Target, a DUF2783 domain-containing protein: MPRATRNLRKTLDAVAENNETAAFDLMRAVEKLSDEVLRQRLLNTIHRLNQDAHELREARDAVERVSVKLA

Starting nanobody (VHH), numbered sequentially rather than by an antibody scheme: EVQLLESGGGEVQPGGSLRLSCAASGFTLSYYWMSWYRQAPGKQREWVSTISRSGSTRYAESVKGRFTISRDNAKNTLYLQMSSLRAEDTAVYYCAKWSIESSDSPRFYMSWGQGTLVTVKP

This is the structural model for those sequences.
């Protein structure tokens, strides 16, 4: 039980970090773009990746709170 | 209003160390991606390092293992610890805030400080 919950929290954290890395790589690419339509689409993608990373970390913290009660 | 004030630049011998500071006002530094950039005379401004909202750090290949980006959220200040400095590190160093406006249409833009000069003596 605590081991499975710890593994879930680690997975959520890893996926959040992957989203941030992708957002960073896209932000570096956007700096070099002159195509305004593609630039705008990538900015929207960056926003979603950052929001998803935030929500994944919120879920990680919520899982910790639930696991304390069930333990 | 957003303000970024860099300090800590100066002259240093090859192999030496410096710590740059960037005092931020008008926003909470930890809510944004923050970066260091540098510009040597006659060259384009180049990316050096970035710290994400969560605190993860990323570095240009030319500075990995020698430079460390960090922040002090209580002081609302960004840092760049530079060590093993080389002549090619001579540049004006800029603190930058990464912003995306999400209200009407997303816009990527950077807010910059005025820079601090680092000179590595020959």
């Amino acid at each position: 039980m605590p081991r499975a919950t710890r593994n879930l929290r680690k997975t959520l954290d890893a996926v959040a970090e992957n989203n941030e890395t992708a957002a960073f790589d896209l932000m570096r690419a956007v700096e070099k773009l002159s195509d305004e339509v593609l630039r705008q689409r990538l900015l929207n993608t960056i926003h979603r990746l950052n929001q998803d990373a935030h929500e994944l970390r919120e879920a990680r913290d919520a899982v910790e709170r639930v696991s304390v009660k069930l333990a | 209003e957003v303000q970024l004030l860099e300090s800590g630049g100066g002259e240093v011998q090859p192999g030496g160390s410096l710590r740059l500071s960037c005092a931020a006002s008008g926003f909470t530094l930890s809510y944004y991606w923050m970066s260091w950039y540098r510009q040597a005379p006659g060259k384009q401004r180049e990316w050096v390092s970035t710290i994400s909202r969560s605190g993860s750090t990323r570095y240009a290949e030319s500075v990995k293992g020698r430079f460390t980006i960090s922040r002090d959220n209580a002081k609302n200040t960004l840092y760049l610890q530079m060590s093993s400095l080389r002549a090619e590190d001579t540049a004006v160093y800029y603190c930058a805030k990464w912003s995306i406006e999400s209200s009407d249409s997303p816009r990527f833009y950077m807010s910059w400080g005025q820079g601090t000069l680092v000179t590595v003596k020959p």

The site is helical. The target's Phe24 and Met27 form a hydrophobic patch, covered by the nanobody's Trp33, Trp47, Thr50, Trp98 and Phe108. On one side, CDR2 serines 52, 54 and 56 hydrogen-bond to target Glu20; on the other, CDR3 reaches target Gln40 and Leu43. All structures and outcomes here are computed predictions, with no binding measured.

The first mutant, Arg58→Ile/Met110→Ile, is inferior to the starting design by the score. Arg58 in CDR2 forms a salt bridge with target Glu17, hydrogen-bonds to target Thr21 and lies against target Phe24, while Met110 in CDR3 has no steady contact. The mutant cannot be placed reliably, perhaps because isoleucine cannot supply those polar bonds.

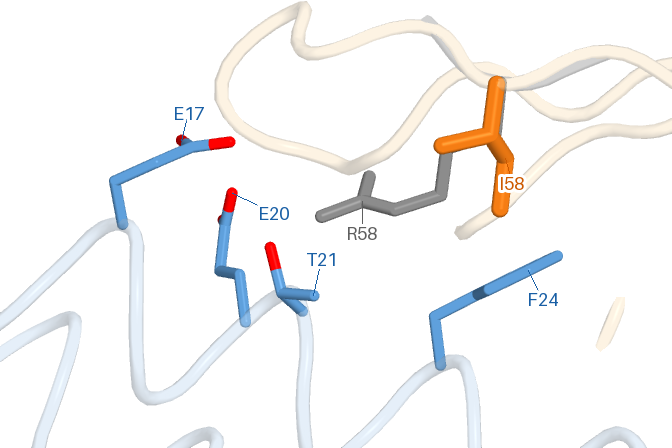
Arg58→Ile overlaid on the earlier pose, with the old side chain gray, the new one orange, and target Glu17, Thr21 and Phe24 blue. These views use one predicted model apiece and draw its polar contacts as dashes; the text goes by what most predictions agree on, which may be fewer bonds.

With Trp33→Tyr/Ser56→Thr, the modelled interaction gets weaker and the pose becomes uncertain. Trp33 in CDR1 covers the target's Ala23, Phe24 and Met27, and Ser56 bonds to its Glu20. Either the smaller ring or threonine's added methyl could be responsible.

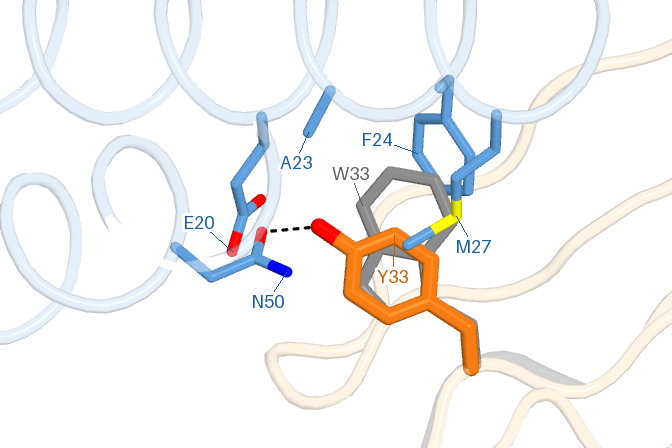
Trp33→Tyr beside target Ala23, Phe24 and Met27.

Arg58→Ile/Trp98→Leu/Phe108→Glu also weakens the modelled interaction, leaving no dependable pose. Trp98 and Phe108 in CDR3 both rest on target Met27. Shrinking one and charging the other probably suits this nonpolar patch poorly, although Arg58 is lost too.

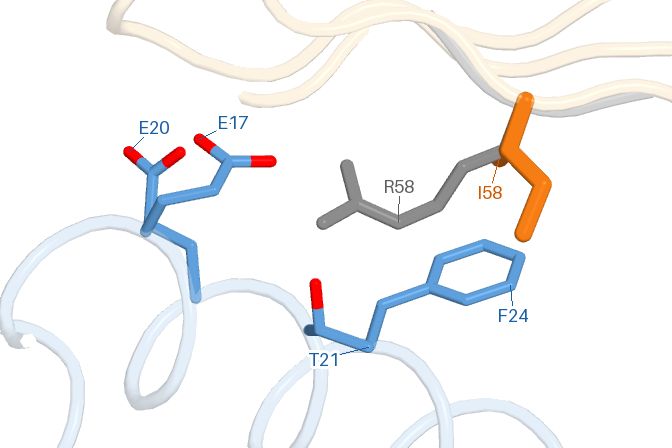
Arg58→Ile on the earlier pose, near target Glu17 and Phe24.

Trp33→Tyr/Arg58→Ile/Met110→Ile is inferior by the score, so the starting sequence remains the working design. Two side chains on target Phe24 change and the salt bridge is removed, but without a trustworthy pose their effects cannot be separated.

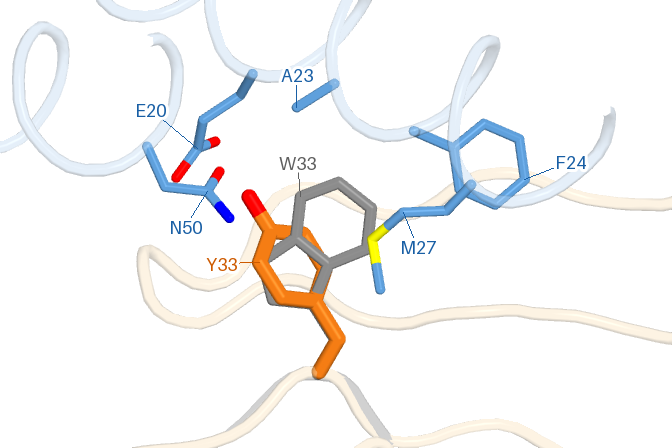
Trp33→Tyr on the earlier pose, facing target Phe24 and Met27.

With Ser102→Tyr/Phe108→Leu, both in CDR3, the modelled interaction gets stronger, and this becomes the working design. Tyr102 reaches target His47, where serine had no steady partner. Leu108 keeps the target's Met27 and Leu43 and adds its Val30 and Glu31. Nearby, Trp98 gains target Phe24 and Arg28, though framework Tyr37 loses its hydrogen bond to target Glu31. Broader packing is a plausible cause, with neither mutation isolated here.

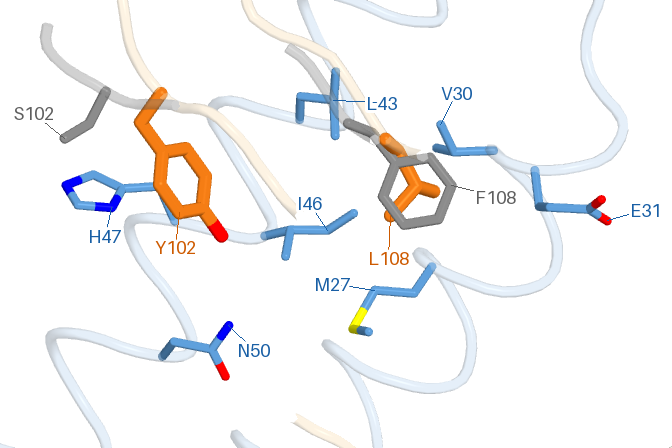
Phe108→Leu and Ser102→Tyr with target Met27, Val30, Leu43 and His47.

Ser54→Arg/Arg107→Lys/Met110→Phe is far inferior to the new working design by the score, and its placement is unresolved. Ser54 hydrogen-bonds to the target's Glu20 and Arg57, so arginine here may crowd the site and repel the latter. The CDR3 mutations could contribute, since Arg107 grazes target Leu43 and Met110 now touches target Glu31.

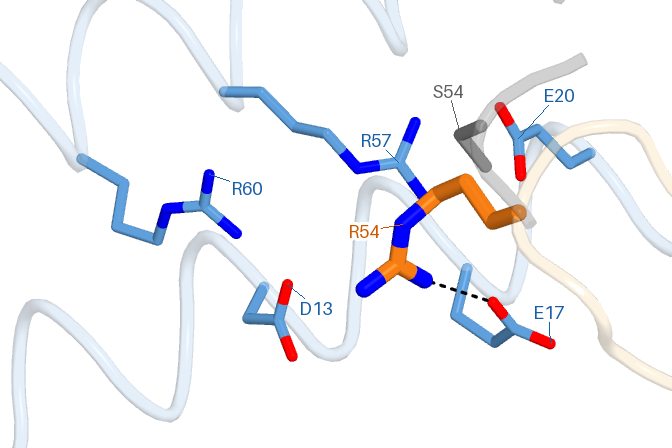
Ser54→Arg near target Glu20 and Arg57.

Arg58→Ile alone makes the modelled interaction much weaker, with no reliable pose. The arginine bonds to the target's Glu17 and Thr21 and lies along its Glu20 and Phe24. In this background, a short hydrocarbon side chain apparently cannot replace that network.

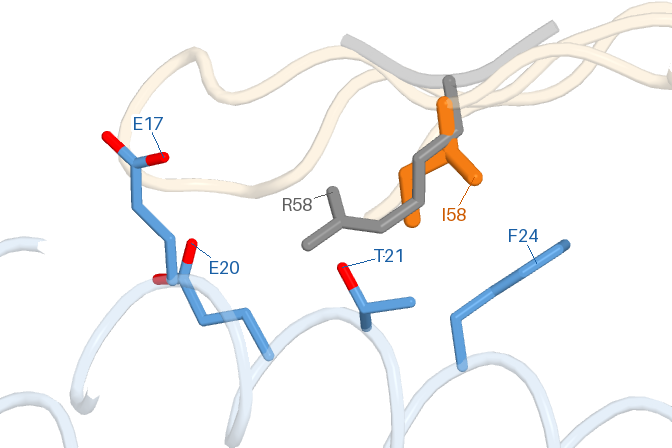
Arg58→Ile among target Glu17, Glu20, Thr21 and Phe24.

For Ser105→Glu/Leu108→Phe, the result is far inferior by the score. Ser105 in CDR3 has no steady contact, whereas Leu108 sits among the target's Met27, Val30, Glu31 and Leu43. That makes the restored ring the likelier cause, but the pose is uncertain and the added charge may matter.

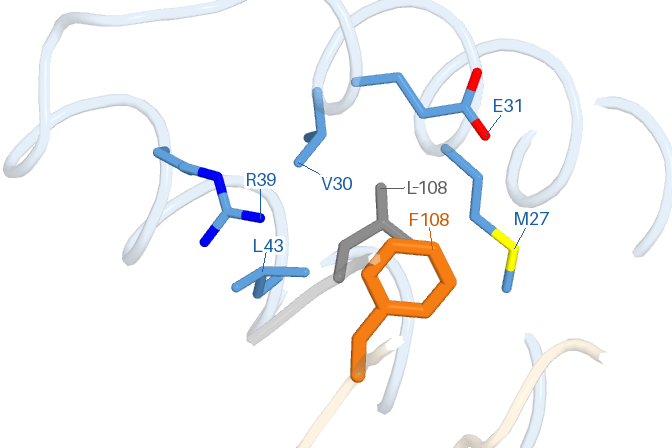
Leu108→Phe beside target Met27, Val30, Glu31 and Leu43.

Trp33→Tyr/Ser56→Thr/Leu108→Phe greatly weakens the modelled interaction and yields no convincing complex. It alters both Trp33 and Leu108 on target Met27, along with Ser56, which now bonds to target Glu17. Any of the three could contribute.

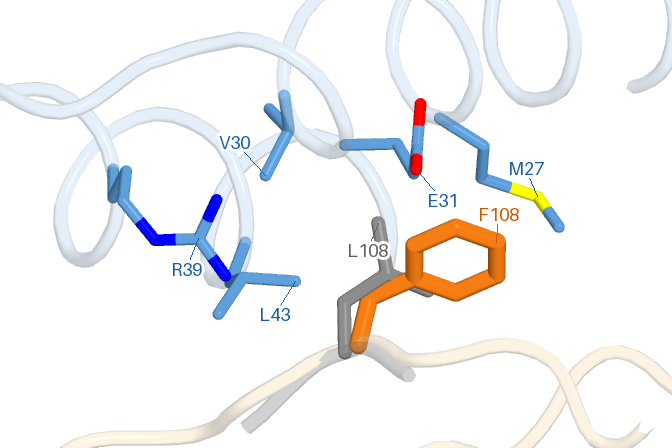
Leu108→Phe on the earlier pose, with target Met27, Val30 and Leu43.

Trp33→Tyr/Arg53→Gln/Arg58→Ile is superior by the score and becomes the working design. Tyr33 keeps the target's Phe24 and Met27 and adds a hydrogen bond to its Asn50. Gln53 in CDR2 only brushes that asparagine, where arginine had no steady contact. Ile58 rests on target Thr21 and Phe24, giving up the salt bridge. Because Ile58 alone was strongly unfavorable, its effect evidently depends on one or both companions.

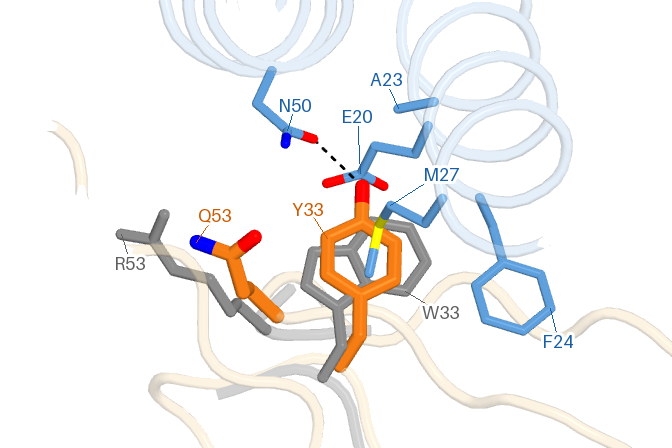
Trp33→Tyr and Arg53→Gln with target Phe24, Met27 and Asn50.

The reversion Tyr33→Trp makes the modelled interaction much weaker and leaves the pose in doubt. This isolates tyrosine as the preferred residue in the current background. Its ring covers the hydrophobic patch while its hydroxyl can reach target Asn50, a combination tryptophan probably cannot match.

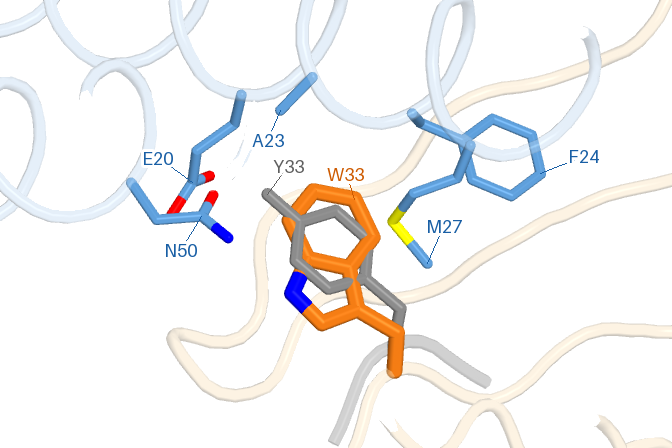
Tyr33→Trp near target Phe24, Met27 and Asn50.

On its own, Leu108→Phe is far inferior by the score, with no settled placement. Branched leucine seems to fit the surface around target Val30 and Leu43 better than a larger, flat ring. This may also account for the two earlier mutants that restored Phe108.

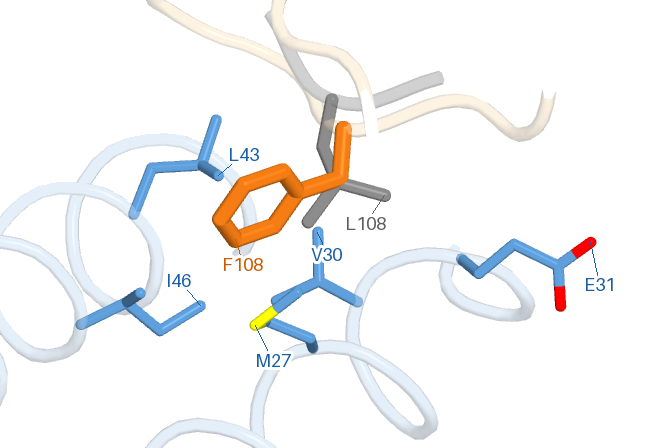
Leu108→Phe on the earlier pose, among target Met27, Val30, Glu31 and Leu43.

Under Ile58→Tyr/Tyr102→Val, the modelled interaction gets much weaker. Local contacts survive: Tyr58 keeps target Thr21 and Phe24, even hydrogen-bonding to the former, and Val102 still meets target His47. However, the pose shifts, Ser56 loses its bonds to the target's Glu20 and Arg57, and Tyr33 loses packing against target Asn50. Those losses may outweigh the new bond.

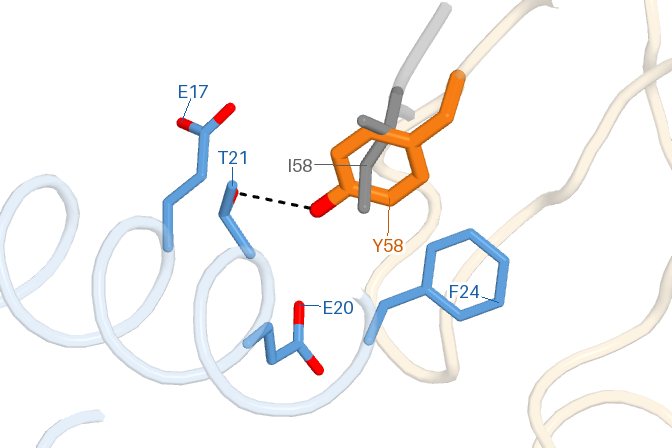
Ile58→Tyr beside target Thr21 and Phe24.

Tyr102→Arg/Arg107→Pro proves far inferior by the score and cannot be positioned with confidence. Arginine replaces the ring on target His47 with a flexible, charged chain. Arg107 only skims target Leu43, but proline there could distort CDR3.

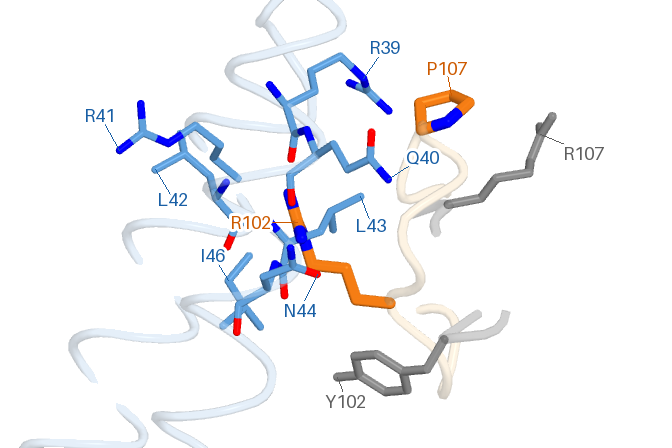
Tyr102→Arg and Arg107→Pro on the earlier pose, near target Gln40, Leu43 and Asn44.

Ile58→Phe/Tyr102→Val/Pro106→Val leaves the modelled interaction essentially unchanged and is not carried forward. Phe58 adds target Glu20 to isoleucine's contacts, and Val102 retains target His47. In CDR3, Pro106 lay against the target's Gln40 and Leu43; Val106 bonds to that glutamine through its backbone and touches target Leu43 and His47. Ser52 and Leu108 lose some packing, possibly offsetting the gains. The tolerance of Val102 here hints that Tyr58 caused the earlier shift, unless Val106 compensates.

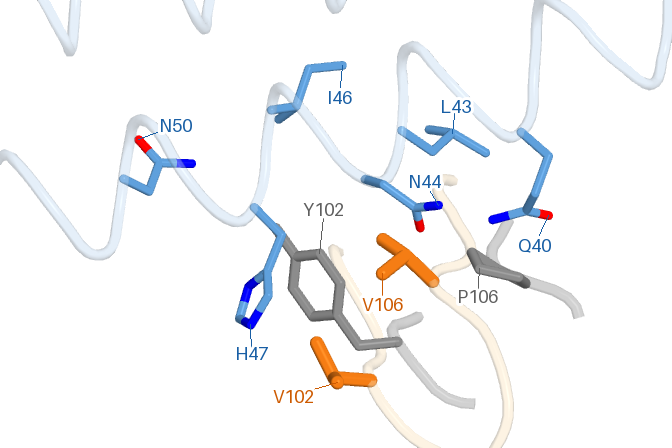
Pro106→Val and Tyr102→Val with target Gln40, Leu43 and His47.

Ser54→Gly strengthens the modelled interaction and joins the working design. Serine's bonds to the target's Glu20 and Arg57 give way to a backbone bond to that glutamate. Tyr33 gains a bond to the backbone of target Glu20, and Ser56 meets target Glu17, while Met110 leaves target Glu31. Glycine's flexibility may let CDR2 settle more closely against the helix.

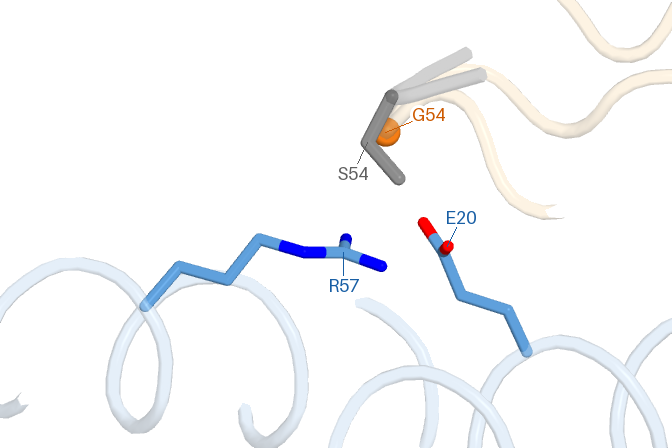
Ser54→Gly beside target Glu20 and Arg57.

Ser52→Tyr/Pro106→Ser/Leu108→Arg is far inferior by the score. The nanobody adopts a different pose: where Ser52 bonded to target Glu20, Tyr52 lies against the target's Met27, Leu43 and Ile46. Ser106 and Arg108 make no steady contact, abandoning target Gln40 and leucine's hydrophobic seat. Bulk at 52 and charge at 108 are both plausible causes.

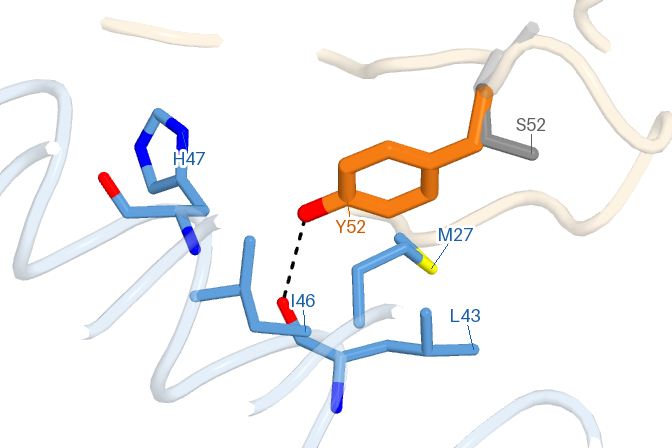
Ser52→Tyr with the earlier binder overlaid on the new pose, near target Met27, Leu43, Ile46 and His47.

The best design carries Trp33→Tyr/Arg53→Gln/Ser54→Gly/Arg58→Ile/Ser102→Tyr/Phe108→Leu. It is far superior to the start by the score, and its interface is confidently predicted.

Final sequence: EVQLLESGGGEVQPGGSLRLSCAASGFTLSYYYMSWYRQAPGKQREWVSTISQGGSTIYAESVKGRFTISRDNAKNTLYLQMSSLRAEDTAVYYCAKWSIEYSDSPRLYMSWGQGTLVTVKP

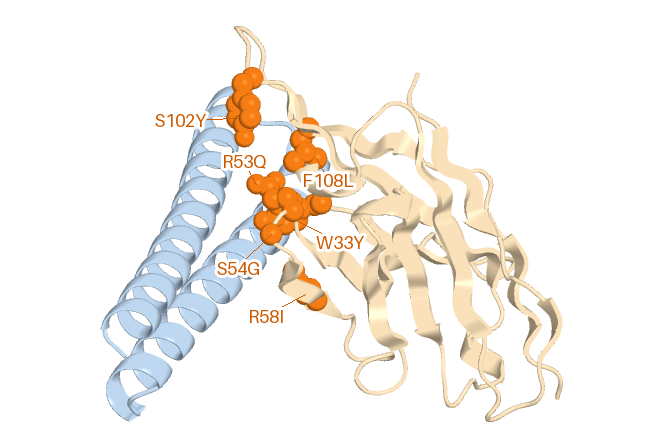
The whole final complex, with the target pale blue, the binder pale orange and side chains that differ from the start as orange spheres.

The predictions favor hydrophobic cover over the target's Phe24, Met27 and Leu43, with polar contacts at the edge. The clearest binder preferences, each supported by a single mutation, are tyrosine over tryptophan at 33 in the later background, leucine over phenylalanine at 108, and glycine over serine at 54. Binder Trp47 and Trp98 add aromatic packing, while small CDR2 residues at 52, 54 and 56 hydrogen-bond to target Glu20. Tyrosine at 102 covers target His47, and valine can serve in some combinations. Position 58 depends on context: arginine is favored over isoleucine alongside Trp33 and Arg53, whereas isoleucine, and possibly phenylalanine, fits alongside Tyr33 and Gln53.

On the less direct evidence of combined mutations, the predictions disfavor bulky residues at binder positions 52 and 54, tyrosine at 58, charge at 108, and arginine at 102 together with proline at 107.